User: The target is an Activator of Hsp90 ATPase homologue 1/2-like C-terminal domain-containing protein from Tessaracoccus: MQTADPAADLTNLEVSLAVHKPLADVWSALMTPPGNEALLGTGGRLGSKGDDWRATDGSYGVTRSFHPMEQIRFSWHADGEAPRTVVDLRLSDQDGHTRLDLAQDRLPVDADLDALSSHWEDALTRLADLA

The starting binder is a nanobody: QVQLVESGGGLVQAGGSLRLSCAASGSIDSIKYMGWYRQAPGKERELVAAITSGGSTNYADSVKGRFTISRDNAKNTVYLQMNSLKPEDTAVYYCNFGISRRSGPFSYTMNYWGKGTPVTVSS

Folding the sequences together gives this model.
């Protein structure tokens, strides 16, 4: 495993969660409007590749890729002045359950990683509870 | 939370030596990698040296043979021994840790940076 060698002025984080529910169930929940809002925040909608979305907390982004039961990738801004980051949510089967791996890249080196990881922890918890 | 504390920078004449230290504190289950980067005025931040949890090291070509990275796992600390210093080594040096931790059902891997320690090598 190669350690991350981030771009000289950028950093990253990853948050992982084991969900004791089948992969198909977690994916189905994610694809509902409440599931989209669990991930993106109230008002967030993934839509189709290339669609932009905005949550009521001011965050916004664009859906970049969409691979059923495997991966969703989207750009993410914390607010209208924040730089663009990239979020990659991967789903995988772990003995009949689901592992969620969320990676956020292109973060400024001075980003508050604790606050961001808590943000995504809350999102993944909402998704897991819904499923 | 994880906090990185750097020390050991300063002013030194060309040909001299400095030893940088960086310690991580906070909620840490494991450290995946540790490293040092530097940024000179007007330049991009560049890798100087890195060491993985398995002990593998990687050095920038410009510092090979002069700089040595090492670690103290008991103290969550990385060191950079800088020998035969040259004026072109003048920069702010930043430590960088890839840190894993667990909290309840969650696992985290996060890439933390120190605030930087300035190194000036006078001719």

Where do they meet?

Reply: The binder's CDR3 pairs backbone to backbone with the target's Asn12, Glu14 and Ser16. Its Phe106, Tyr108, Met110 and Tyr112 face that strand and the helix spanning target Leu113 to Thr125. Numbering is sequential along each chain, with no antibody scheme. All structures and outcomes here are computed, and none is measured in a lab.

User: What does glutamine in place of the binder's Pro105 do?

Reply: Predicted binding is essentially unchanged. Glutamine rests against target Leu17 as proline does, and binder Tyr37 picks up target Ala8. The starting design remains the incumbent, the best so far, on which each variant is built.

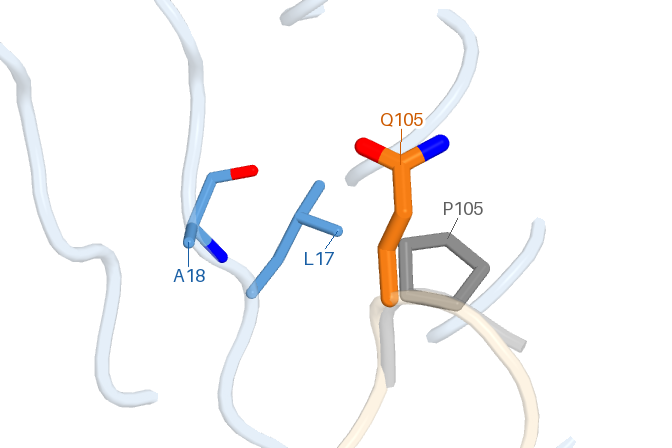
Glutamine in place of Pro105 near target Leu17 and Ala18, with the old side chain gray, the new orange and the target's residues blue. The close-ups each come from a single predicted structure, whose polar contacts are dashed; the text goes by what most predictions agree on, which may be fewer bonds.

User: And isoleucine in place of Ser107?

Reply: This is a far poorer predicted binder. Serine's backbone pairs with target Ser16, whereas the variant cannot be placed reliably. A branched side chain may crowd the pairing, but that is inference.

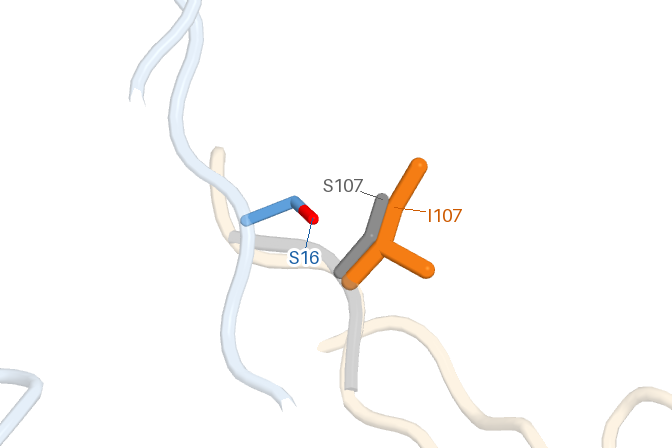
Isoleucine in place of Ser107 beside target Ser16.

User: Valine in place of Thr109?

Reply: Predicted binding is improved, and this becomes the incumbent. Both residues hydrogen-bond through the backbone to target Glu14, so the contacts don't explain the gain. Valine's preference for strands may contribute.

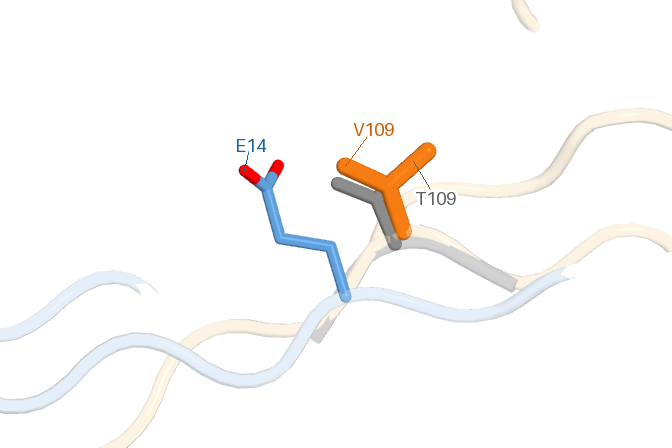
Valine in place of Thr109 beside target Glu14.

User: What about isoleucine in place of Tyr33, leucine in place of Thr52, phenylalanine in place of Pro105 and methionine in place of Ser107, together?

Reply: Predicted binding is greatly reduced. Binder position 33, in CDR1, loses a glancing touch on target Ala4, while 52, in CDR2, still has no lasting contact. Phe105 trades target Leu17 for His20 and a backbone bond to Ala18, and Met107 stays paired with target Ser16. Binder Asn111 shifts a hydrogen bond from target Thr11 to Asn12. No single swap can be blamed.

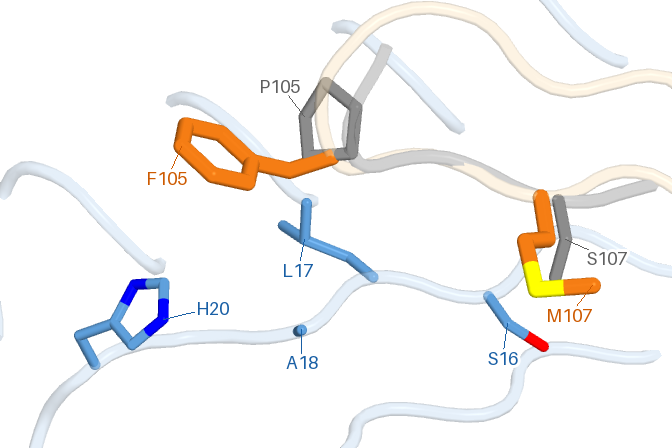
Phenylalanine in place of Pro105 and methionine in place of Ser107, with target Ser16, Leu17, Ala18 and His20.

User: Leucine in place of Phe106?

Reply: The variant is a much poorer predicted binder. Phenylalanine lies against target Val15, Leu17 and Glu121, bridging strand and helix. With leucine no dependable complex emerges, perhaps because it cannot fill the ring's space.

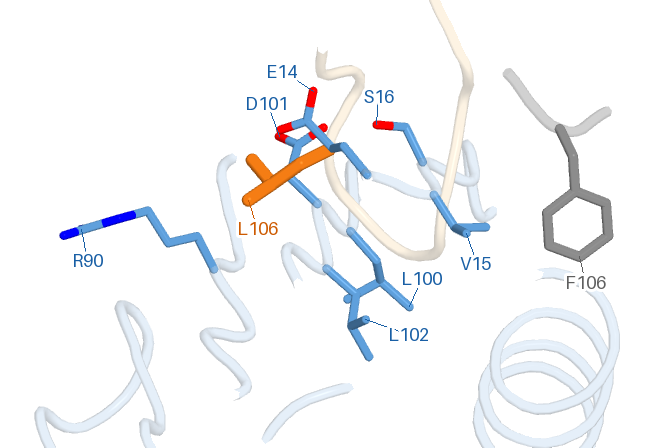
Leucine in place of Phe106, overlaid on the incumbent's pose, with target Glu14, Val15, Ser16 and Leu100.

User: Tyrosine in place of the binder's Val109?

Reply: Predicted binding is sharply reduced. Valine pairs with target Glu14, but the variant's placement is too uncertain to read contacts from. The large ring may fit badly along the strand.

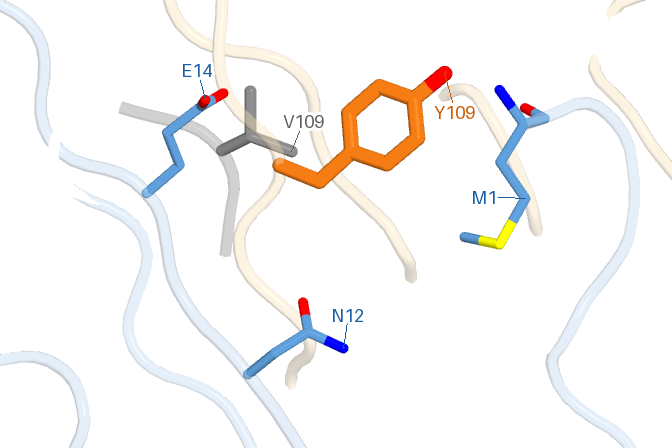
Tyrosine in place of Val109, overlaid on the incumbent's pose, with target Met1, Asn12 and Glu14.

User: Tyrosine in place of Phe106?

Reply: That gives a poorer predicted binder. The ring keeps target Leu17 and Glu121 and gains a hydrogen bond to Thr125, but leaves Val15. Binder Pro105 also gains a backbone bond to target Ala18. The new bonds apparently don't repay the cost of a hydroxyl in this largely nonpolar spot.

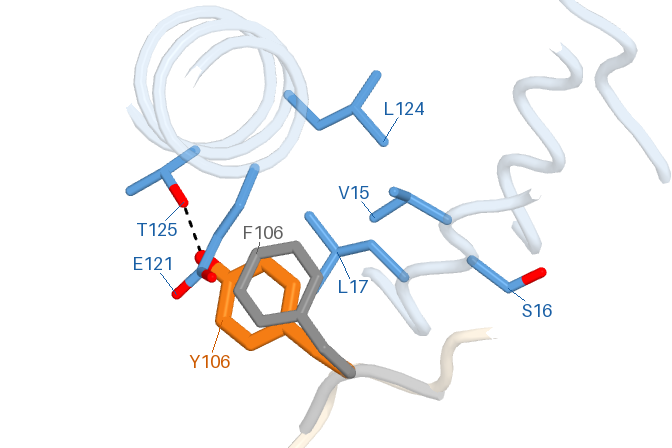
Tyrosine in place of Phe106 among target Val15, Leu17, Glu121 and Thr125.

User: How about combining leucine in place of Tyr33, tryptophan in place of Phe106, isoleucine in place of Val109 and tyrosine in place of Asn111?

Reply: Predicted binding is reduced by a wide margin. The incumbent uses these positions to reach the target's strand and helix, but the variant has no trustworthy pose to compare. Added bulk in CDR3 is a plausible cause, though the swaps can't be separated.

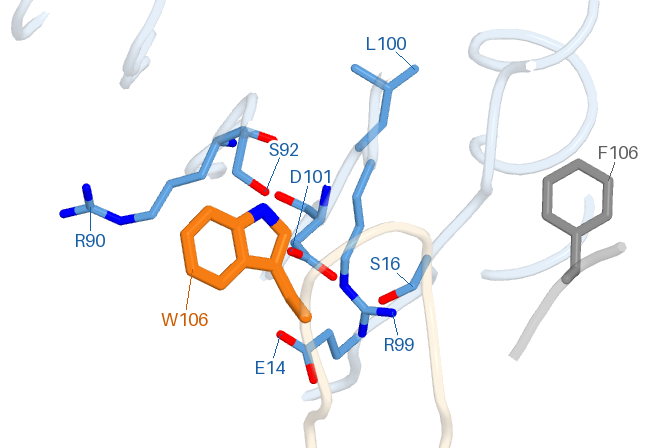
Tryptophan in place of Phe106, overlaid on the incumbent's pose, with target Glu14, Ser16, Arg90 and Arg99.

User: Lysine in place of Tyr108?

Reply: Predicted binding is about the same, so tyrosine stays. Lysine keeps tyrosine's contacts with target Val15 and Ser117, hydrogen-bonds to Ser117, and makes a salt bridge to Glu121 where tyrosine makes a hydrogen bond. Charge pairing may offset the loss of the ring.

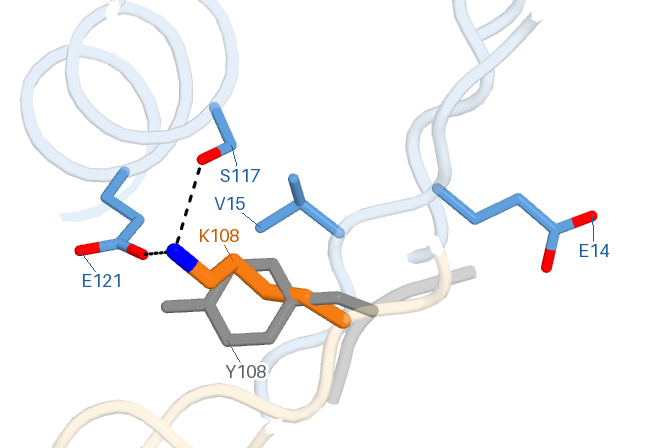
Lysine in place of Tyr108 near target Val15, Ser117 and Glu121.

User: Tyrosine in place of Asn111, on its own?

Reply: It is a far poorer predicted binder. The backbone bonds to target Thr11 and Asn12 survive, but asparagine's side-chain hydrogen bond to Thr11 is gone. The pose shifts, and binder Tyr112 loses its bond to target Asp114, suggesting that the ring is hard to accommodate.

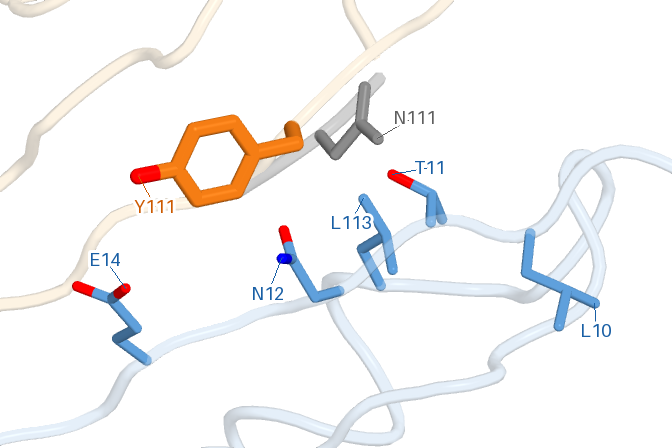
Tyrosine in place of Asn111 near target Leu10, Thr11, Asn12 and Leu113.

User: What about lysine in place of Thr52, leucine in place of Gly98, aspartate in place of Pro105 and arginine in place of Tyr108, together?

Reply: This is a better predicted binder, and all four swaps enter the incumbent. Binder positions 52 and 98 have no persistent target contact before or after. Asp105 leaves target Leu17 to pair with Ala18's backbone and hydrogen-bond to His20. Arg108 gives up target Val15 for salt bridges with Asp114 and Glu121 and a hydrogen bond to Ser118. The pose also moves, and the credit belongs to the set.

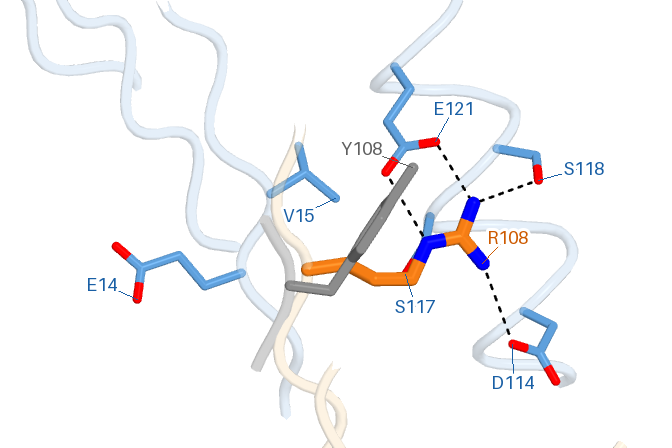
Arginine in place of Tyr108 near target Asp114, Ser117, Ser118 and Glu121.

User: Glutamate in place of Asn111?

Reply: Predicted binding is reduced. The backbone bonds to target Thr11 and Asn12 persist, while snug contact with Asn12 gives way to a hydrogen bond. The longer, charged side chain may sit less comfortably.

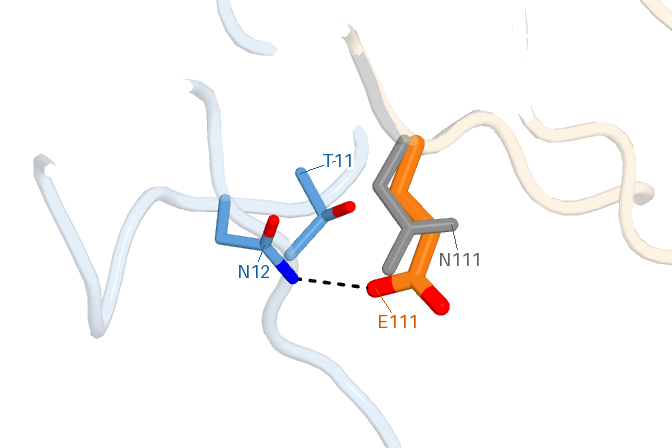
Glutamate in place of Asn111 beside target Thr11 and Asn12.

User: Asparagine in place of the binder's Val109?

Reply: Predicted binding is effectively unchanged, and valine stays. The backbone bond to target Glu14 holds, and a contact with target Met1 appears. In this incumbent, the position seems not to need a hydrophobic or strand-favoring residue.

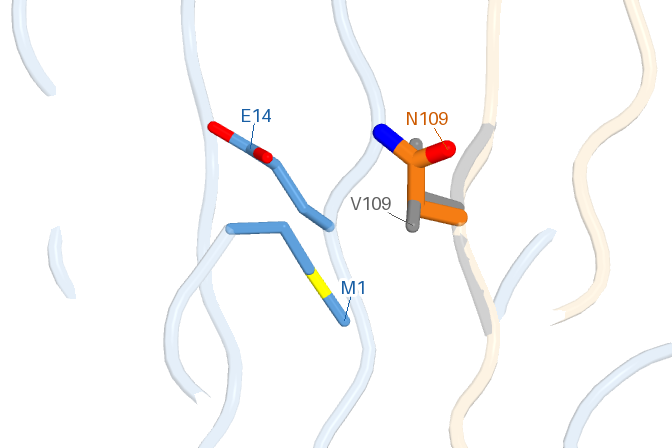
Asparagine in place of Val109 with target Met1 and Glu14.

User: Tyrosine in place of Arg108?

Reply: Predicted binding is improved, making this the incumbent. The salt bridges go, but tyrosine regains target Val15 and hydrogen-bonds to Glu121. Binder Phe106 also settles against target Val15 and Leu124, and binder Met110 against target Ser117, so the ring may help seat its neighbors. The earlier gain therefore seems to come from among the other three swaps.

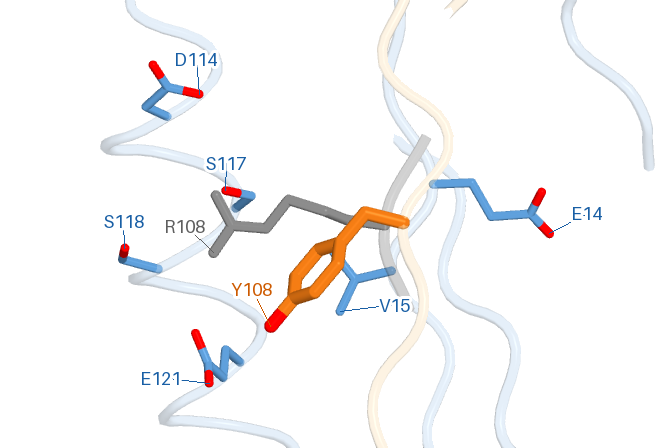
Tyrosine in place of Arg108 near target Val15, Asp114, Ser117 and Glu121.

User: Leucine in place of Lys32?

Reply: Predicted binding holds about level, and the incumbent stands. Neither residue at this CDR1 position engages the target consistently.

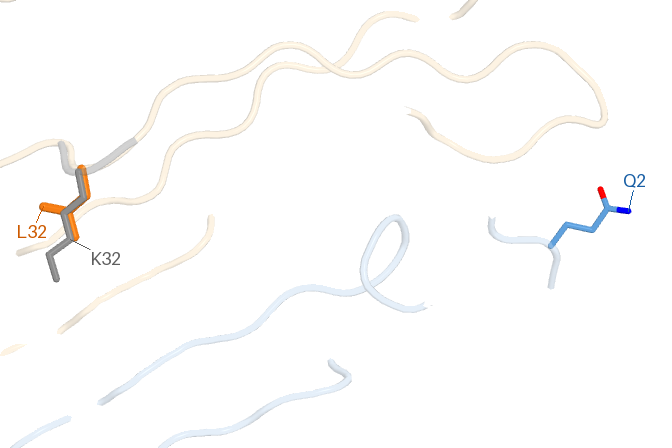
Leucine in place of Lys32 with target Gln2.

User: Histidine in place of Tyr108?

Reply: The result is a poorer predicted binder. Histidine keeps target Val15 and the hydrogen bond to Glu121 but loses Ser117, and binder Asp105 unpairs from target Ala18. The smaller ring may fill the space less well.

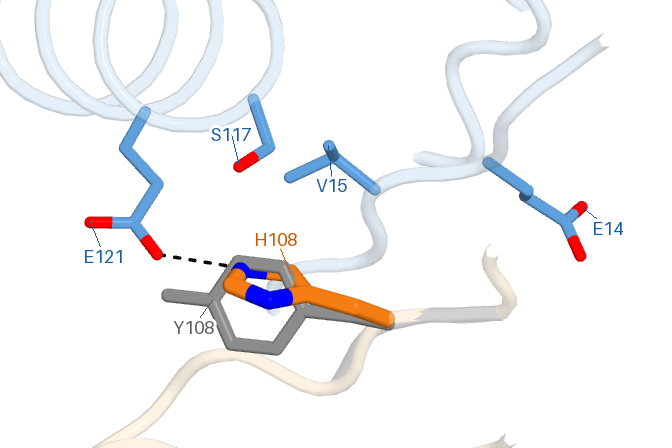
Histidine in place of Tyr108 near target Val15, Ser117 and Glu121.

User: Serine in place of Asn111?

Reply: Predicted binding is greatly reduced. Serine keeps the backbone pairing with target Asn12 but no longer nestles against it, and bonds to the backbone of target Leu10 instead of to Thr11. It may be too short to reproduce asparagine's fit.

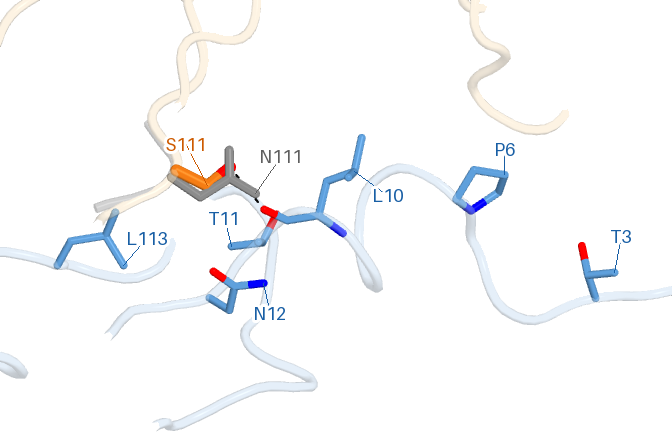
Serine in place of Asn111 near target Leu10, Thr11 and Asn12.

User: Which design is best overall?

Reply: The last incumbent, a far better predicted binder than the start: QVQLVESGGGLVQAGGSLRLSCAASGSIDSIKYMGWYRQAPGKERELVAAIKSGGSTNYADSVKGRFTISRDNAKNTVYLQMNSLKPEDTAVYYCNFLISRRSGDFSYVMNYWGKGTPVTVSS

It carries lysine in place of Thr52, leucine in place of Gly98, aspartate in place of Pro105 and valine in place of Thr109, and its interface is modelled with confidence.

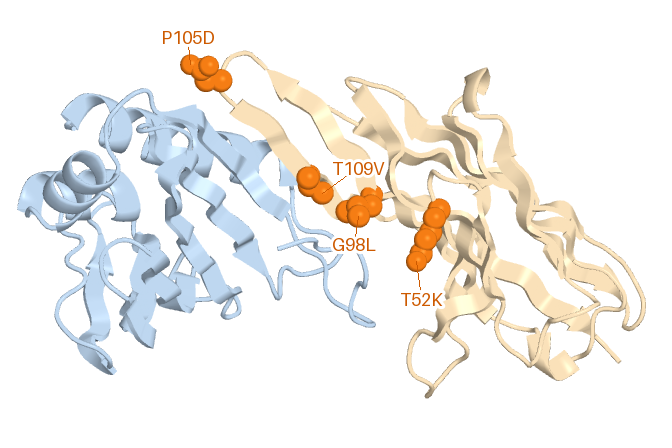
The final complex, with the target pale blue, the binder pale orange and side chains that differ from the start as orange spheres.

User: What does this target want from a binder?

Reply: The predictions favor a CDR3 that runs along the target's strand, with binder positions 105, 107, 109 and 111 pairing by backbone with target Ala18, Ser16, Glu14 and Asn12. Modest side chains suit this row: serine at 107, valine or asparagine at 109, and asparagine at 111. Aspartate fits at 105, though its benefit is never separated from that of binder Lys52 and Leu98.

Between strand and helix, they favor phenylalanine at 106 and tyrosine at 108, both against target Val15, with lysine a comparable option at 108 in an earlier incumbent. Binder Met110 and Tyr112 cover target Leu113, though neither is varied.

They argue against isoleucine at 107, tyrosine at 109, leucine or tyrosine at 106, arginine or histidine at 108, and tyrosine, glutamate or serine at 111. Extra hydrogen bonds or salt bridges appear to be a poor trade when they cost the close fit against target Val15.